# Editing a nanobody against a Micrococcaceae nucleotidyltransferase domain protein

Target sequence: MQVALFGSAARGDMRNDSDIDLLFIIHDGADDELYKQIGNLAVDVYGLTGNDVRPMIYEASEVRSAPIFDSIMREGVHVFGDRNWLSRRLRDSAAA

Starting nanobody: EVQLVESGGGLVQAGGSLRLSCVASGITFKYASMAWYRQPPGNERDWVATIFIDATFYADSVKGRFTVSRDNAKNTLYLQMNSLEPEDTATYYCWDNKHEIWGQGTLVTVSS

Structure prediction before any mutation:
Amino acid sequence: MQVALFGSAARGDMRNDSDIDLLFIIHDGADDELYKQIGNLAVDVYGLTGNDVRPMIYEASEVRSAPIFDSIMREGVHVFGDRNWLSRRLRDSAAA
Amino acid sequence: EVQLVESGGGLVQAGGSLRLSCVASGITFKYASMAWYRQPPGNERDWVATIFIDATFYADSVKGRFTVSRDNAKNTLYLQMNSLEPEDTATYYCWDNKHEIWGQGTLVTVSS
Repeated sequence: MQVALFGSAARGDMRNDSDIDLLFIIHDGADDELYKQIGNLAVDVYGLTGNDVRPMIYEASEVRSAPIFDSIMREGVHVFGDRNWLSRRLRDSAAA
Repeated sequence: EVQLVESGGGLVQAGGSLRLSCVASGITFKYASMAWYRQPPGNERDWVATIFIDATFYADSVKGRFTVSRDNAKNTLYLQMNSLEPEDTATYYCWDNKHEIWGQGTLVTVSS
């Protein structure tokens, strides 16, 4: 599981029109309690920043090469979990 | 394929109420991160409200007047709008953060 920030906040460019993209990558078949905890984390981030926070959840099996993940690999800030999960997943998909 | 269809717009007097609906297909709706945006005539699209799991977030301009909610059995996102004002006049759009798709919009006109 990996949690990362990206968007203008991840680039360190905090202007008045800044947004915060918050990505959660979780194991497949996660139970309702994990989803509830993720919702609570999003509320905490919003409360701390005061900015528009756009949370997103991907299950592990949904992760494949796509522009959003390229952006995270390039400029994302790791927050929690396995910091190398996304890089390994994308590498393994390409090697198939 | 993901599709979003908004409905429920119309003409309403200032101080009135209106409920918008957005029917989603092709997604696992229970955990979707979805939002309402609006585009006033001649202006850019503005964020209105977001629902994420059980959490809801609102723009300051609508806080206390608008409520976002969803019915997972019907795959439907709602926006309850109370105490409507003429500046709430806009085309309202449903948005799915993950799939980055818009609905076609539903027009709300608030007359003074």

The site on this nucleotidyltransferase domain-containing protein spans a helical face from Asp32 to Tyr46, a loop carrying Asp52, and a strand from Arg54 to Tyr58. Numbering is sequential along each chain, not by an antibody scheme. Every structure and outcome here is computed, with nothing measured in an assay. Each round edits the parent, the best nanobody so far.

## Ile53 to Phe, Glu100 to Arg

Could this pair weaken the interaction with the target? Unlikely; it is predicted to strengthen it, and becomes the parent.

In CDR2, Ile53 lies against target Tyr35, Ile38 and Ile57; as the pose shifts, Phe53 covers Asp32, Tyr35 and Lys36. In CDR3, Glu100 has no lasting contact, while Arg100 sits near the similarly charged target Arg54. The broad ring may suit the helix surface, but neither edit is tested alone.

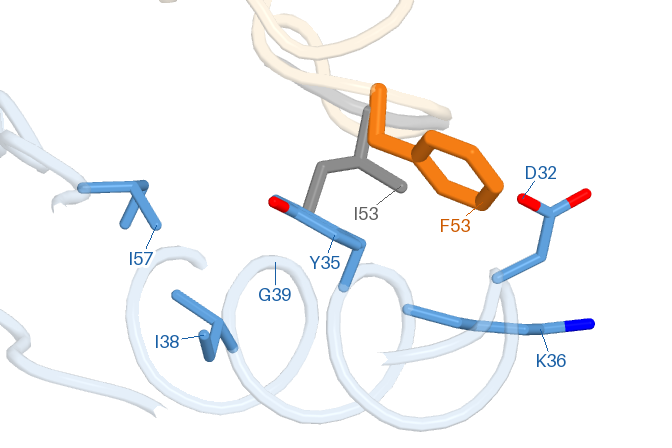
Ile53 to Phe near target Asp32, Tyr35 and Lys36, with the old side chain gray, the new one orange and target residues blue. These views use one predicted model apiece and draw its polar contacts as dashes; a bond that most other predictions lack is treated as absent in the text.

## Phe52 to Gln, Asn97 to Met, Arg100 to Lys

Does binding get worse or better with these three edits? Much worse, by prediction.

The parent's Phe52, in CDR2, rests on target Tyr35, Ile38, Gly39, Pro55 and Ile57, and its Asn97 hydrogen-bonds to the Pro55 backbone. The variant has no reliable pose. A polar amide may suit that greasy patch poorly, though the edits cannot be separated.

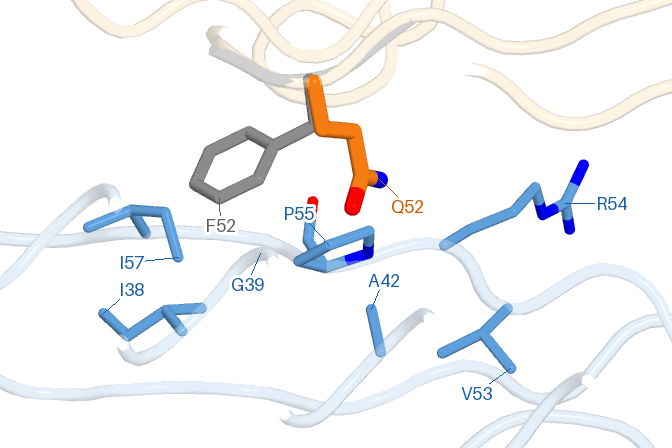
Phe52 to Gln, laid onto the parent's pose, near target Ile38, Pro55 and Ile57.

## Thr50 to Ile

Would Thr50 to Ile be a step backward? Yes, predicted binding worsens.

Thr50, in CDR2, hydrogen-bonds to target Asp52. The variant cannot be placed with confidence, plausibly because isoleucine offers that carboxylate no hydroxyl.

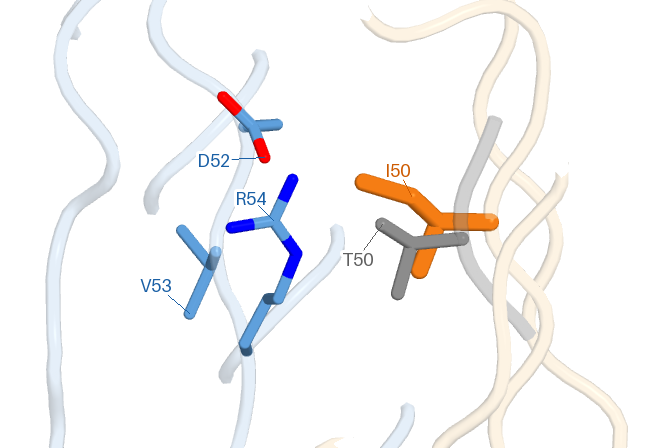
Thr50 to Ile near target Asp52 and Arg54.

## Phe52 to Trp

Does Phe52 to Trp weaken or strengthen the association? It is expected to weaken it greatly.

No dependable pose emerges. Tryptophan is still hydrophobic, so its bulk may be the problem in the space around target Ile38, Gly39 and Pro55.

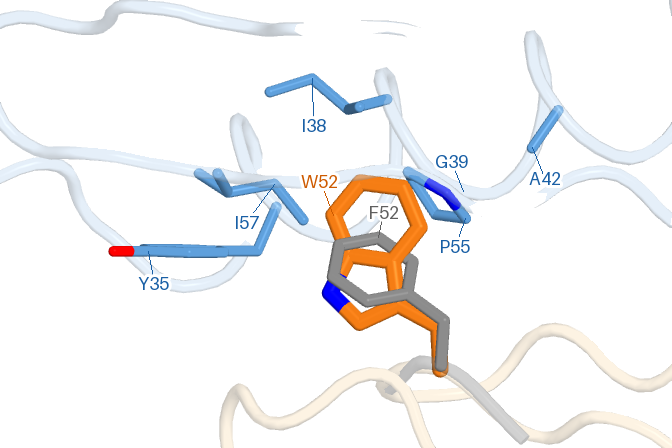
Phe52 to Trp near target Ile38, Gly39 and Pro55.

## Tyr31 to Leu, Phe52 to Asp, Trp95 to Arg

Could these edits weaken the interaction? Yes, the predicted loss is large.

Tyr31, in CDR1, hydrogen-bonds to target Asp32 and leans on Tyr35, while Trp95, in CDR3, only grazes Arg54. The new pose is uncertain. Losing the hydroxyl, putting a charge on the hydrophobic patch, or bringing two arginines together could each contribute.

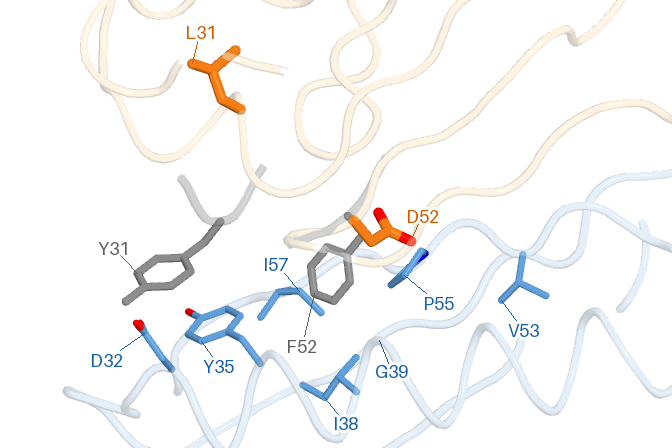
Phe52 to Asp and Tyr31 to Leu, laid onto the parent's pose, near target Asp32, Tyr35 and Ile38.

## Ser33 to Ile, Arg100 to Gln

Is binding worse or better with this pair? Far worse, the prediction says.

Ser33, in CDR1, touches target Pro55 and hydrogen-bonds to its backbone. Isoleucine is larger and cannot make that side-chain bond, but with Arg100 also changed and no trustworthy pose, the cause stays open.

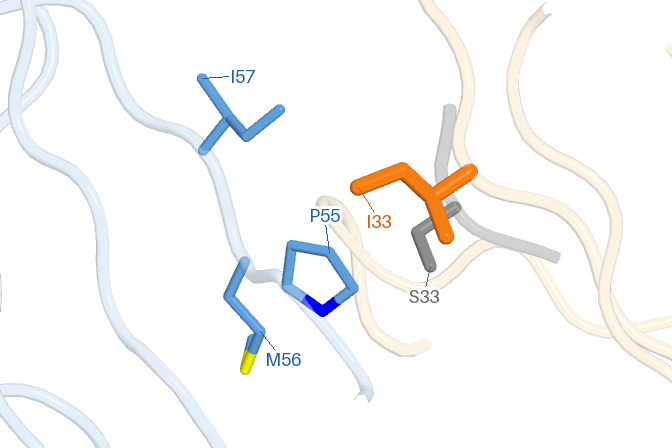
Ser33 to Ile near target Pro55 and Ile57.

## Tyr31 to Asn, Ser33 to Gln, Arg100 to His

Would this trio set the binder back? Yes, modelled binding falls sharply.

The binding arrangement is unresolved. Asn31 may be too short to reach target Asp32 and Tyr35, and Gln33 too long beside Pro55; His100 could also matter.

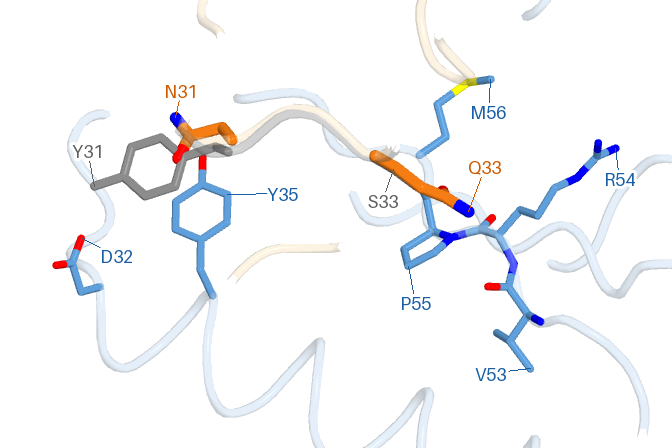
Tyr31 to Asn and Ser33 to Gln, laid onto the parent's pose, near target Asp32, Tyr35 and Pro55.

## Thr50 to Ser, Phe53 to Leu, Arg100 to Lys

Do these edits weaken or strengthen the association? They weaken it severely in the prediction.

Serine keeps a hydroxyl that could reach target Asp52, whereas leucine gives up the ring covering Asp32, Tyr35 and Lys36. Without a credible pose, no single edit can be blamed.

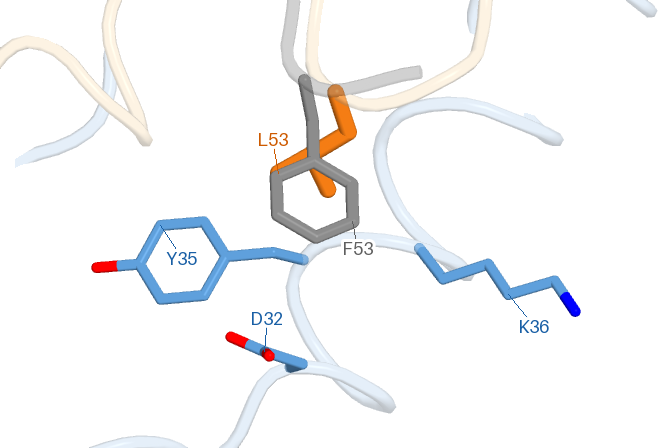
Phe53 to Leu near target Asp32, Tyr35 and Lys36.

## Tyr31 to Glu

Could Tyr31 to Glu weaken the interaction? Yes, it is expected to weaken it drastically.

The variant finds no convincing placement. Glutamate removes the ring against target Tyr35 and probably repels Asp32, tyrosine's hydrogen-bond partner.

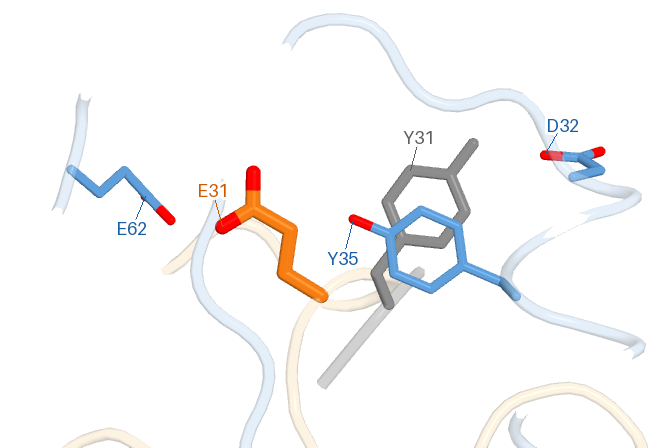
Tyr31 to Glu, laid onto the parent's pose, near target Asp32 and Tyr35.

## Phe57 to Met

Does binding get worse or better with Phe57 to Met? Better, by prediction, so the edit is kept.

Phe57, in CDR2, contacts target Ala42, Val43 and Tyr46; methionine keeps Ala42 and Tyr46. Its flexibility may let neighbors settle, since binder Trp47 now meets target Tyr46 and binder Asp54 forms a salt bridge with target Lys36.

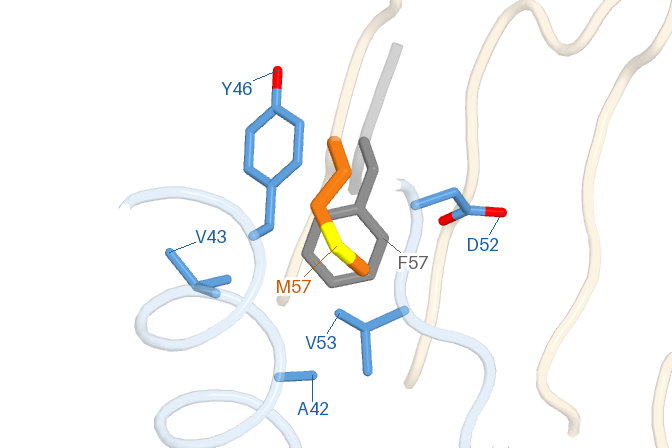
Phe57 to Met near target Ala42, Val43 and Tyr46.

## Phe52 to Tyr, Phe53 to Leu

Would this pair be a step backward? Yes, a long one in predicted binding.

Tyr52 loses target Pro55, and Leu53 loses target Asp32. Binder Tyr37's hydrogen bond to target Asp19 also goes, as does the salt bridge to Lys36. Either the added hydroxyl or the missing ring may unsettle the fit.

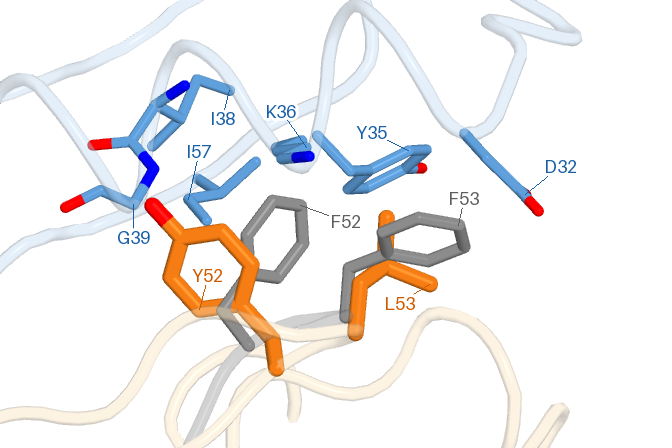
Phe52 to Tyr and Phe53 to Leu, with the parent laid onto the new pose, near target Tyr35, Lys36 and Ile38.

## Lys30 to Arg, Arg100 to Lys

Does this pair weaken or strengthen the association? It is predicted to weaken it.

In CDR1, Arg30 preserves the salt bridge to target Asp32. Arg100 by now lies against target Met56, which Lys100 only brushes, and binder Tyr37 loses its bond to Asp19. These contacts point toward position 100, without isolating it.

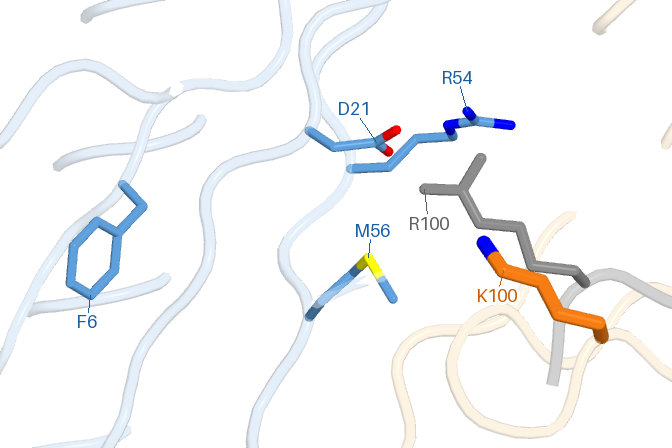
Arg100 to Lys near target Arg54 and Met56.

## Thr56 to Lys

Could Thr56 to Lys weaken the interaction? Unlikely; predicted binding stays similar, and the parent is retained.

Thr56, in CDR2, skims target Val43, and lysine finds no consistent partner, suggesting a peripheral position. The salt bridge to target Lys36 disappears without evident cost.

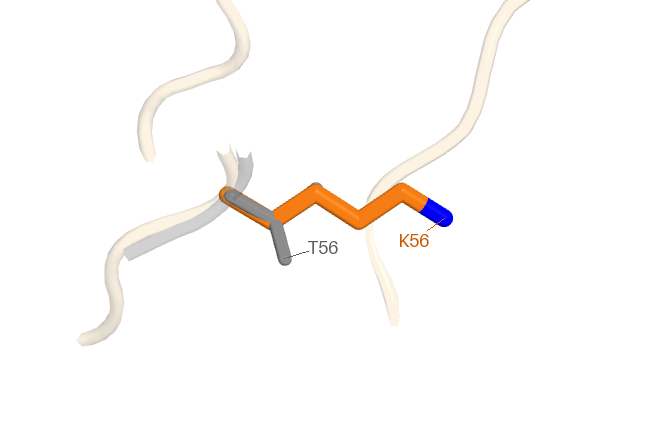
Thr56 to Lys, with no target residue close enough to draw.

## Phe52 to Val

Is binding worse or better with Phe52 to Val? Better, as modelled, and this becomes the parent.

Valine keeps target Ile38, Gly39 and Pro55 but releases Tyr35 and Ile57. Binder Tyr31 and Met57 gain packing against target Asp32 and Val43, respectively, although hydrogen bonds from binder Lys63, Asn97 and Lys98 vanish. A compact hydrophobic group may seat the helix more comfortably, consistent with the tryptophan result.

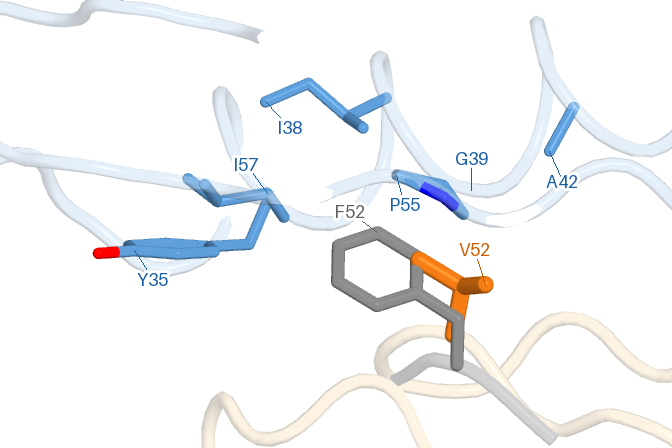
Phe52 to Val near target Ile38, Gly39 and Pro55.

## Lys30 to Arg, Thr50 to Ser, Tyr58 to Phe

Would these edits be a step backward? No, a predicted step forward, and all three are kept.

Each preserves its contact: Arg30's salt bridge to target Asp32, Ser50's hydrogen bond to Asp52, and, in CDR2, Phe58's backbone bond to Tyr46. Binder Asn97 regains the target Pro55 backbone. The contacts do not reveal which edit helps.

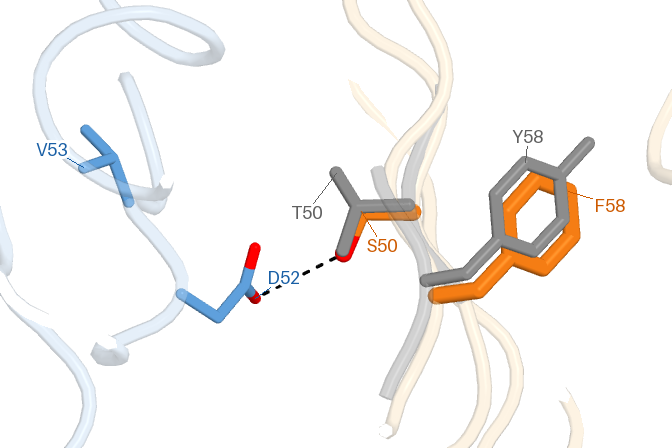
Thr50 to Ser and Tyr58 to Phe, with target Asp52 and Val53.

## Arg30 to Gln, Ser33 to Thr, Ser50 to Arg

Does this trio weaken or strengthen the association? It weakens it greatly, by prediction.

Gln30 gives up the salt bridge to target Asp32, while Thr33, like the parent's serine, only grazes Pro55 and Ile57. Arg50 pairs with target Asp52 but presses against positive Arg54. Framework hydrogen bonds break, from binder Tyr37 to target Asp19 and Arg54, and from binder Trp47 to target Asp52.

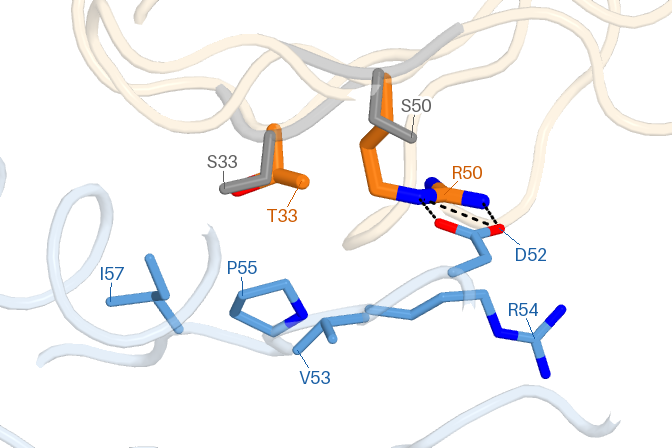
Ser50 to Arg and Ser33 to Thr near target Asp52, Arg54 and Pro55.

## Ser50 to Arg

Could Ser50 to Arg alone weaken the interaction? Yes, it is expected to.

Arginine gains a salt bridge to target Asp52 and a bond to the Val53 backbone, but again crowds Arg54, and the same framework bonds break. That network appears to outweigh the new contacts. The previous round's larger loss suggests a further cost from Gln30, Thr33 or both.

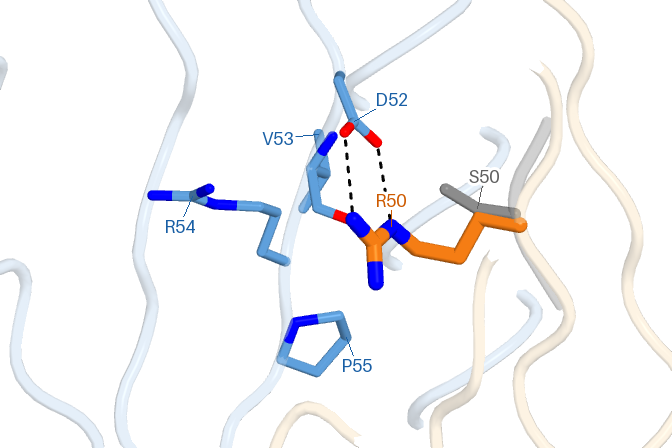
Ser50 to Arg near target Asp52, Val53 and Arg54.

## What this target wants

The best design carries Arg30, Ser50, Val52, Phe53, Met57, Phe58 and Arg100. Its modelled interface is confident, and its predicted binding is far better than the starting nanobody's.

Final sequence: EVQLVESGGGLVQAGGSLRLSCVASGITFRYASMAWYRQPPGNERDWVASIVFDATMFADSVKGRFTVSRDNAKNTLYLQMNSLEPEDTATYYCWDNKHRIWGQGTLVTVSS

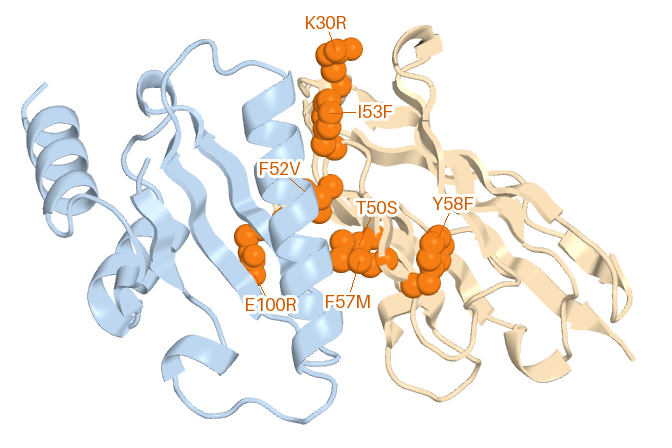
The final complex, target pale blue and binder pale orange, with side chains that differ from the start as orange spheres.

Along the helix, the predictions favor a positive residue at binder position 30 and tyrosine at 31, both facing target Asp32. They favor compact, hydrophobic valine at 52 against Ile38, Gly39 and Pro55, and flexible methionine at 57 against Ala42, Val43 and Tyr46. Phenylalanine at 53, over Tyr35 and Lys36, and arginine at 100, against Phe6, Met56 and Ile68, also appear favored, though neither is tested alone.

Beside target Asp52, they favor a small hydroxyl side chain at binder position 50, leaving framework Tyr37 and Trp47 their hydrogen bonds. Binder Asn97 and Lys98 complete the interface, holding the target's Pro55 backbone and Glu62.

The predictions disfavor glutamate at binder position 31, isoleucine or arginine at 50, and tryptophan at 52. Polar residues at 52 and larger ones at 33 also look risky, though that evidence comes only from combined edits.